Interviewer: The target is an anti-sigma factor antagonist from a Lentisphaerota bacterium, with this sequence: MEIITEKVGTVLKMSIKGRLVVSTTEEFKNALADAVVENQQIVLDLTEMSYIDSSGLGAMVFAQQKLSEKGGELRLAGLQPKPRIVFDITKVYRIFEIFDSVDMAIESFNSNA

The starting minibinder is: SSKRFKIEELDEKDLESIIRIAKGLIERMKKEGFDPELVEFFEEIYEQLIEQLIKVRRERRRNQ

Structure prediction before any mutation:
């Protein structure tokens, strides 16, 4: 599992490649916790994320709560078909704004301009 | 996409996998002190998944 971060204006883009499961999630949790400290606008690029379990989902939900407390937001982009089933069925899309592409998610932070 | 997947479209294996995910998410949310109304919302989804799994398992047994 690989994590790549890139600052795009005021937005931190965090790209995930591989599986977010108990055996691989500790690195993701740590990266997300660090990102929340320094950033208010985060886009998770899930274009190359092939699977997710409760550990990964929990990390995302916790990060969204922390961002919300400081006026920020975690937005998601590029869900593959299989993880998307998880998001649709569990209705976690009620917690996150989810976009078809990373560019749309990044631009969404400027939609009120 | 404009269309969301529905619980009724899942096979038994996918239901079992997603039920484990929903249960773990609910447990984490309770531990971390999330809004009880939000937790109840996800618990209701969890119960719907369990009901669908029971239905799918009954149908499998009838076809055996």
């Amino acid at each position: 599992m690989e994590i790549i971060t890139e600052k795009v204006g005021t937005v931190l883009k965090m790209s995930i490649k591989g599986r977010l499961v108990v055996s691989t999630t500790e690195e993701f949790k740590n990266a997300l916790a660090d990102a929340v400290v320094e950033n208010q606008q985060i886009v998770l690029d899930l274009t190359e994320m092939s699977y997710i379990d409760s550990s990964g989902l929990g990390a995302m939900v916790f990060a969204q709560q922390k961002l919300s407390e400081k006026g920020g937001e975690l937005r998601l982009a590029g869900l593959q078909p299989k993880p998307r089933i998880v998001f649709d069925i569990t209705k976690v899309y009620r917690i996150f704004e989810i976009f078809d592409s990373v560019d749309m998610a990044i631009e969404s932070f400027n939609s009120n301009a | 996409s404009s269309k969301r997947f529905k619980i009724e479209e899942l096979d038994e294996k996918d239901l079992e996998s997603i039920i484990r995910i929903a249960k773990g998410l609910i447990e984490r949310m309770k531990k971390e002190g999330f809004d009880p109304e939000l937790v109840e919302f996800f618990e209701e989804i969890y119960e719907q998944l369990i009901e669908q799994l029971i239905k799918v398992r009954r149908e499998r047994r009838r076809n055996q």

Designer: All the structures and binding effects here are inferred by computation, not observed.

Interviewer: With the swap F42N, would the binder hold the target more firmly?

Designer: No, far less firmly, the prediction says. Phe42, in the binder's second helix, rests against the target's Val92 and Ile95. With asparagine, no reliable bound arrangement emerges. A small polar side chain probably cannot cover that hydrophobic patch.

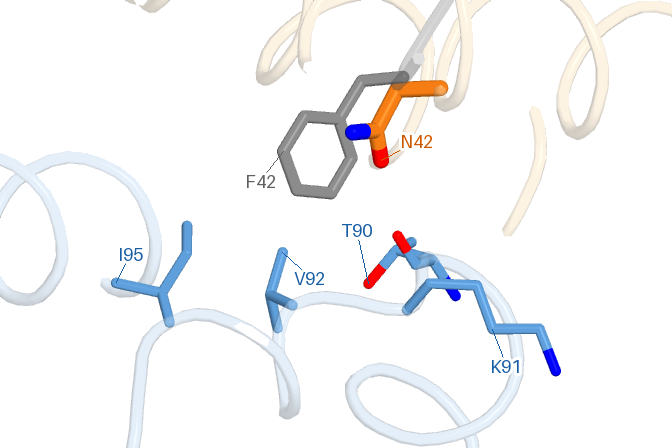
F42N near the target's Thr90, Lys91, Val92 and Ile95, with the old side chain gray, the new one orange and target residues blue. Each close-up shows one of several predicted models, with close polar atoms joined by dashes; the description keeps to bonds found in a majority of the models.

Interviewer: Would S1N compromise the hold?

Designer: Unlikely; the predicted hold stays about the same. Ser1, at the binder's tip, only grazes the target's Arg84, and asparagine finds no lasting partner, so little seems to be at stake.

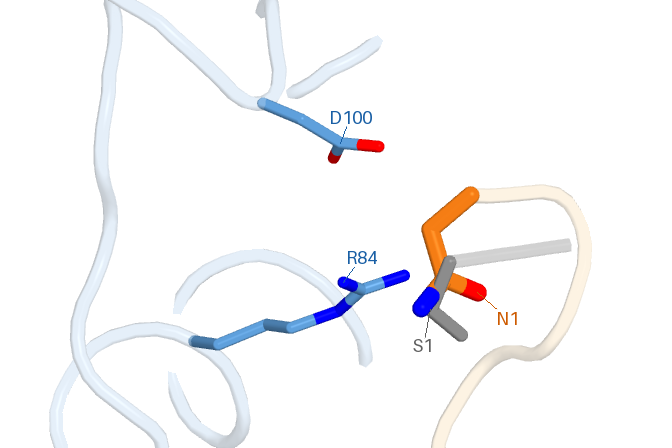
S1N with the target's Arg84 and Asp100.

Interviewer: Any binding penalty from R4I?

Designer: Yes, a predicted penalty. Arg4, in the binder's opening loop, lies against the target's Asp88 and Tyr93 and forms a salt bridge with Asp88. Isoleucine has neither the charge nor the reach, which may be why the model no longer places the binder with confidence.

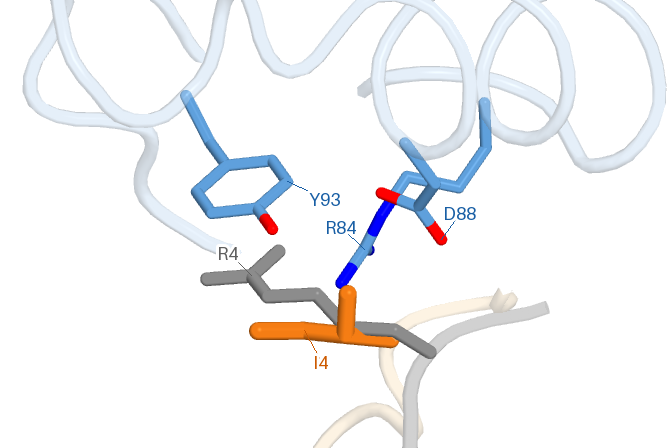
R4I with the target's Arg84, Asp88 and Tyr93.

Interviewer: Would F5Y give a firmer grip?

Designer: Yes, a firmer one is predicted, and this mutant becomes the best design so far. In the same loop, both Phe5 and Tyr5 sit against the target's Ile85 and Asp88, with a backbone hydrogen bond to Asp88. Tyrosine keeps the ring and adds a hydroxyl, but the unchanged contacts don't explain the gain.

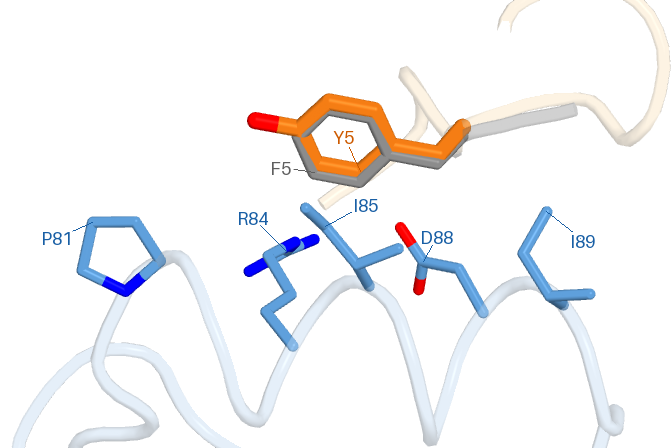
F5Y with the target's Pro81, Arg84, Ile85, Asp88 and Ile89.

Interviewer: Is I21V likely to weaken that design's hold?

Designer: Yes, it is expected to. Ile21, in the binder's first helix, touches the target's Asp53 and Val86, while the shorter valine meets Ser54 instead. Elsewhere, the binder's Glu32 gains a salt bridge to the target's Lys29, and its Leu38 meets the target's Ile95. Those gains apparently cannot make up for the lost reach.

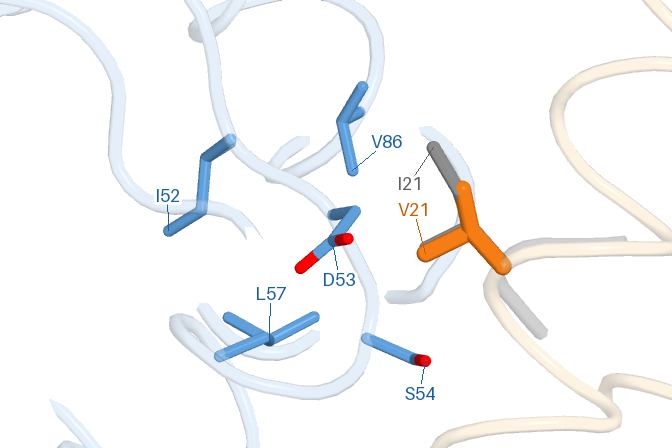
I21V with the target's Ile52, Asp53, Ser54, Leu57 and Val86.

Interviewer: Does R4H carry a binding cost?

Designer: It does in the prediction. The binder's Arg4 now lies along the target's Asp88 and Tyr93, close to the like charge of Arg84. Histidine avoids that repulsion and hydrogen-bonds to Asp88, but gives up the packing. Being shorter and mostly neutral, it may suit this acidic spot less well.

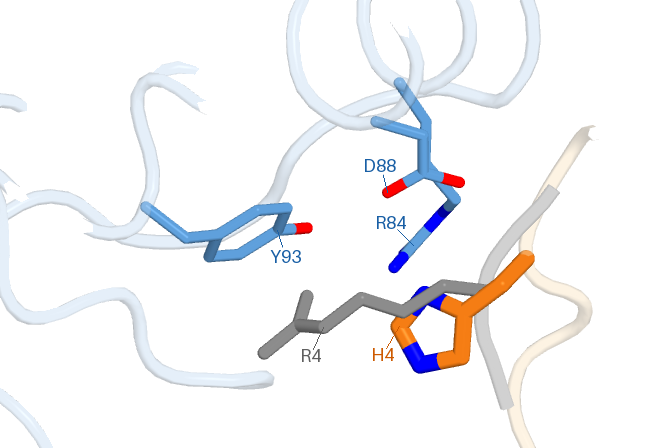
R4H with the target's Arg84, Asp88 and Tyr93.

Interviewer: Would the binder hold on more tightly with Y5L?

Designer: No, the predicted hold is far weaker. The binder's Tyr5 covers the target's Ile85 and Asp88 and bonds to Asp88 through its backbone. Leucine leaves no dependable docking. Since phenylalanine also sits well here, I infer that a flat ring matters beyond simply being hydrophobic.

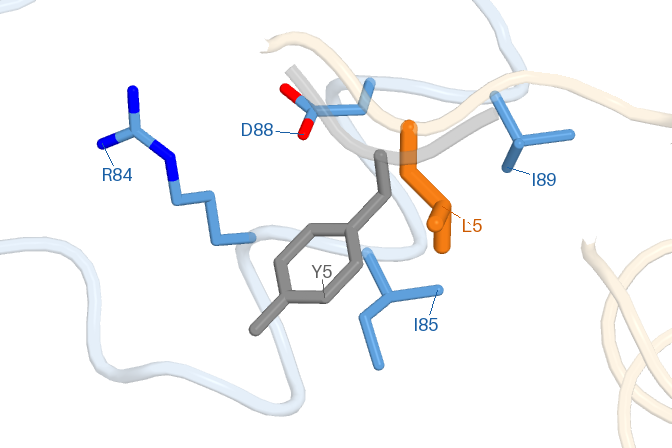
Y5L with the target's Arg84, Ile85, Asp88 and Ile89.

Interviewer: Would I45V undermine the grip?

Designer: Unlikely; the modelled grip tightens, making this the best design so far. Ile45, in the binder's second helix, presses on the target's Thr90 and Lys91, and valine does too. One carbon fewer might ease the fit, though the contacts don't show why it helps.

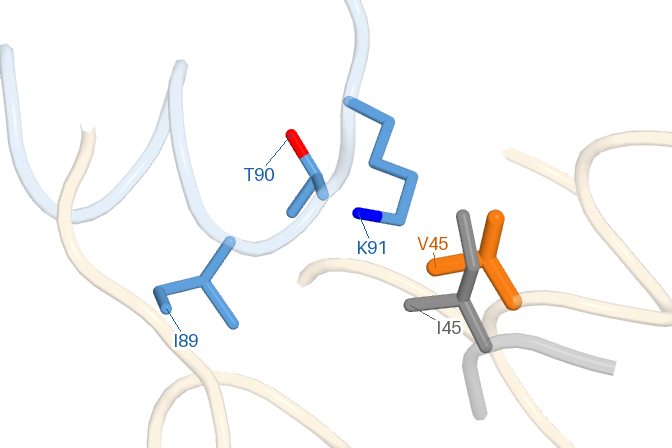
I45V with the target's Ile89, Thr90 and Lys91.

Interviewer: Any penalty from I7L?

Designer: None predicted, and no bonus either, so Ile7 stays. Either side chain in this part of the binder's loop leans on the target's Ile89, which seems indifferent to the branching.

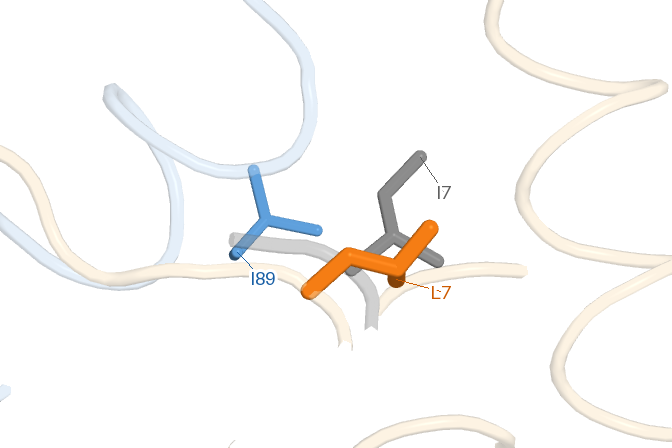
I7L with the target's Ile89.

Interviewer: With Tyr5 and Val45 both in the binder, would R4H make it hold more firmly?

Designer: No, less firmly, according to the model. This time histidine keeps arginine's contacts with the target's Asp88 and Tyr93 and adds a hydrogen bond to Asp88. Lost packing therefore cannot be the whole explanation, and arginine's charge or flexibility may matter.

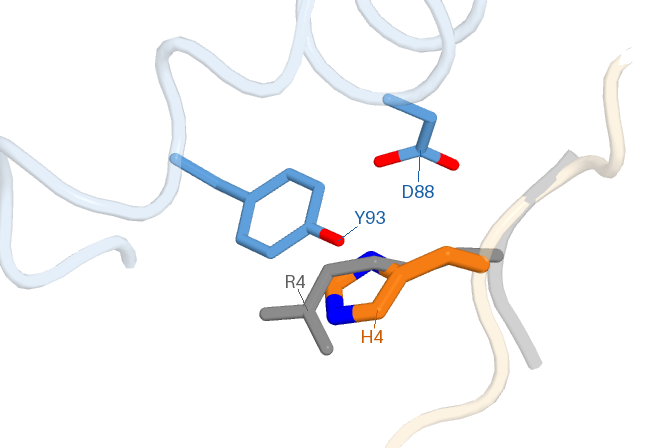
R4H with the target's Asp88 and Tyr93.

Interviewer: Is F42L likely to loosen the hold?

Designer: Yes, the predicted loss is large. The binder's Leu42 gives up phenylalanine's contacts with the target's Val92 and Ile95 and just brushes Thr90. Taken with asparagine, this suggests that the patch needs the size and shape of the ring.

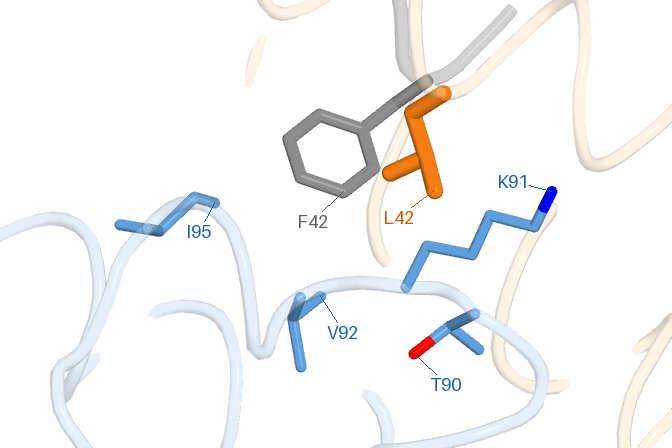
F42L with the target's Thr90, Lys91, Val92 and Ile95.

Interviewer: Is there a binding price for K6F?

Designer: Yes, a computed one. Lysine and phenylalanine alike hardly reach the target's Ile89 from the binder's loop. Farther away, the binder's Arg28 gains a hydrogen bond to the backbone of the target's Ser54, and Glu32 replaces Phe34 against the target's Phe62. The cause is unclear, though the new ring finds little target surface to bury against.

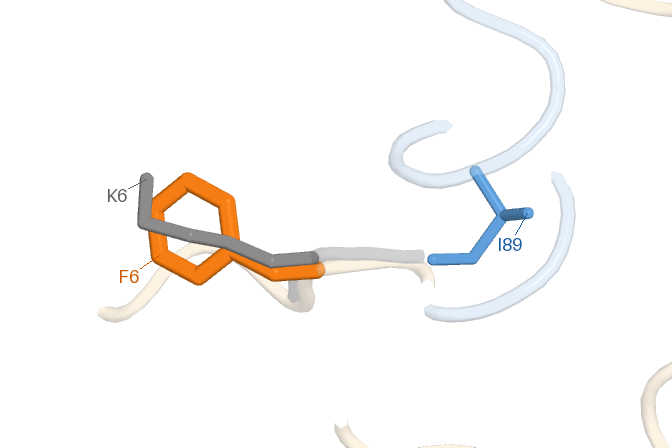
K6F with the target's Ile89.

Interviewer: Would F34M make for a firmer hold?

Designer: Yes, it is predicted to, and this is now the best design so far. Phe34, in the loop between the binder's helices, contacts the target's Val61, Phe62 and Gln65. Methionine keeps Val61 and Gln65, while the binder's Glu32 takes up Phe62 and its Arg28 hydrogen-bonds to the target's Ser54. A flexible side chain may let this region settle better. Similar shifts accompany K6F, though, so they alone don't explain the gain.

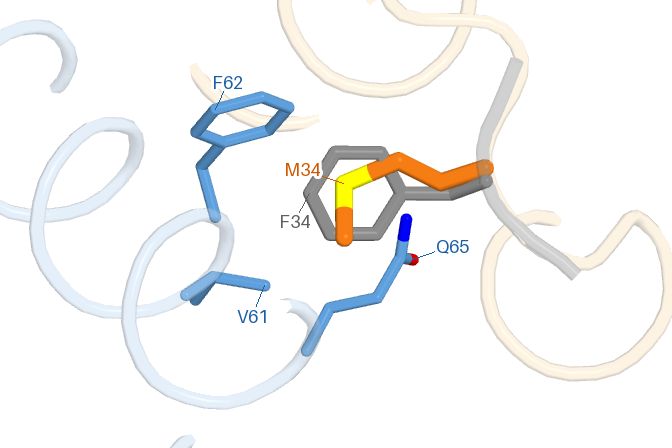
F34M with the target's Val61, Phe62 and Gln65.

Interviewer: Would L10V compromise the grip?

Designer: Probably not; the computed grip is about the same, and Leu10 stays. Valine still reaches the target's Ile89 from the binder's opening loop, so a smaller hydrophobic side chain appears sufficient.

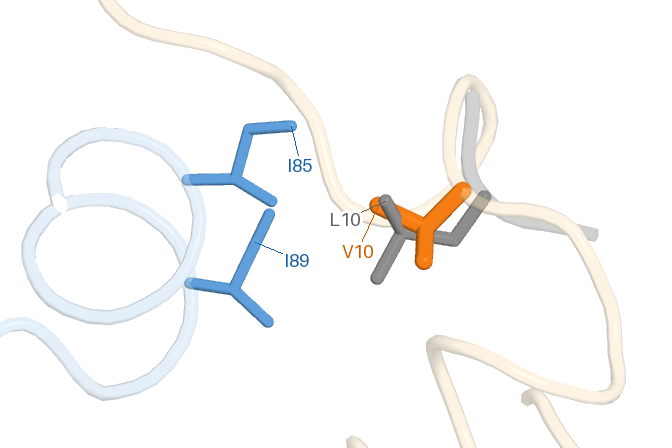
L10V with the target's Ile85 and Ile89.

Interviewer: Any binding penalty from R4F?

Designer: Yes, a penalty is predicted. The binder's Phe4 lies against the target's Asp88 and Tyr93 just as arginine does, so the contacts don't account for it. Like isoleucine and histidine, it lacks a long, positively charged arm, which plausibly helps near Asp88 even without a steady salt bridge.

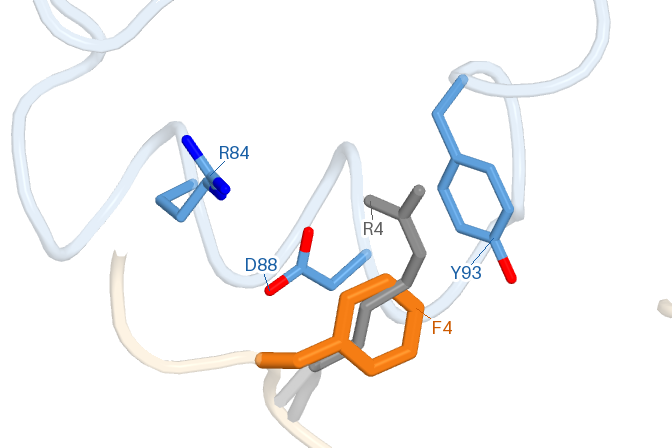
R4F with the target's Arg84, Asp88 and Tyr93.

Interviewer: With I18F, would the binder hold on more firmly?

Designer: No, far less firmly in the model. Ile18, in the binder's first helix, touches the target's Ile89. Phenylalanine reaches Ile85 and Val86 as well, but the binder's Ile21 loses the target's Asp53. The ring may be too bulky, nudging the helix out of place despite its extra contacts.

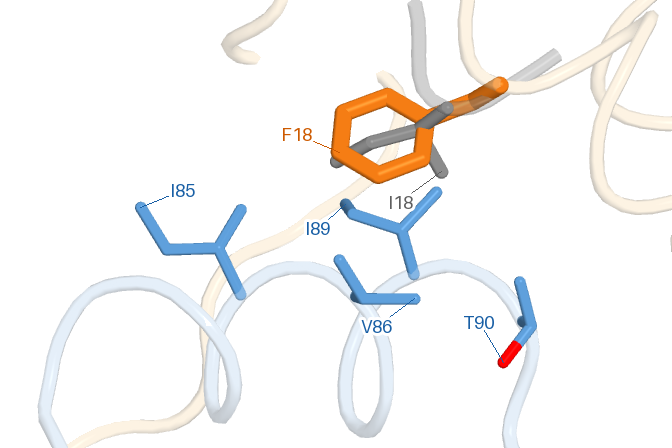
I18F with the target's Ile85, Val86, Ile89 and Thr90.

Interviewer: Which design comes out best overall?

Designer: The one carrying F5Y, I45V and F34M. Its interface is modelled with confidence, and it is predicted to bind far better than the starting design. Its sequence is: SSKRYKIEELDEKDLESIIRIAKGLIERMKKEGMDPELVEFFEEVYEQLIEQLIKVRRERRRNQ

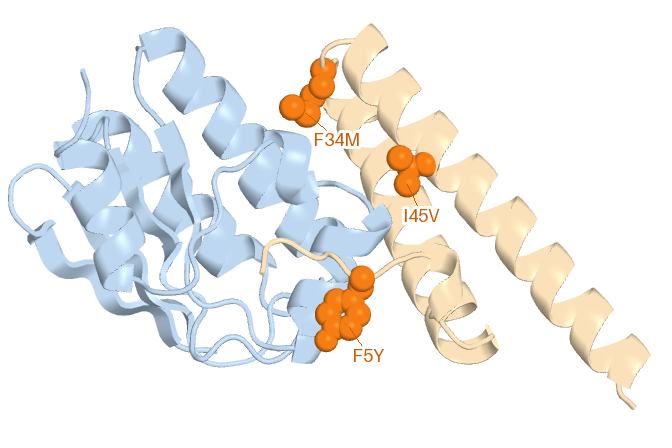
The whole final complex, with the target pale blue, the binder pale orange and the side chains that differ from the start as orange spheres.

Interviewer: What does this target want from a binder?

Designer: The predictions favor two aromatic anchors on the binder: Phe42 against the target's Val92 and Ile95, and a ring at position 5, preferably tyrosine, against Ile85 and Asp88. Next to that ring, they favor Arg4 along the target's Asp88 and Tyr93.

Elsewhere they favor carefully sized hydrophobic side chains: the binder's Ile21 reaching the target's Asp53 and Val86, Val45 against Thr90 and Lys91, and Met34 against Val61 and Gln65. The binder's positions 7, 10 and 18 gather around the target's Ile89. The first two tolerate modest aliphatic swaps, while 18 does better with isoleucine than with a ring.

They argue against removing either anchor ring, replacing Arg4, shortening Ile21, or putting phenylalanine at 6 or 18. Extra contacts alone do not assure a better predicted hold.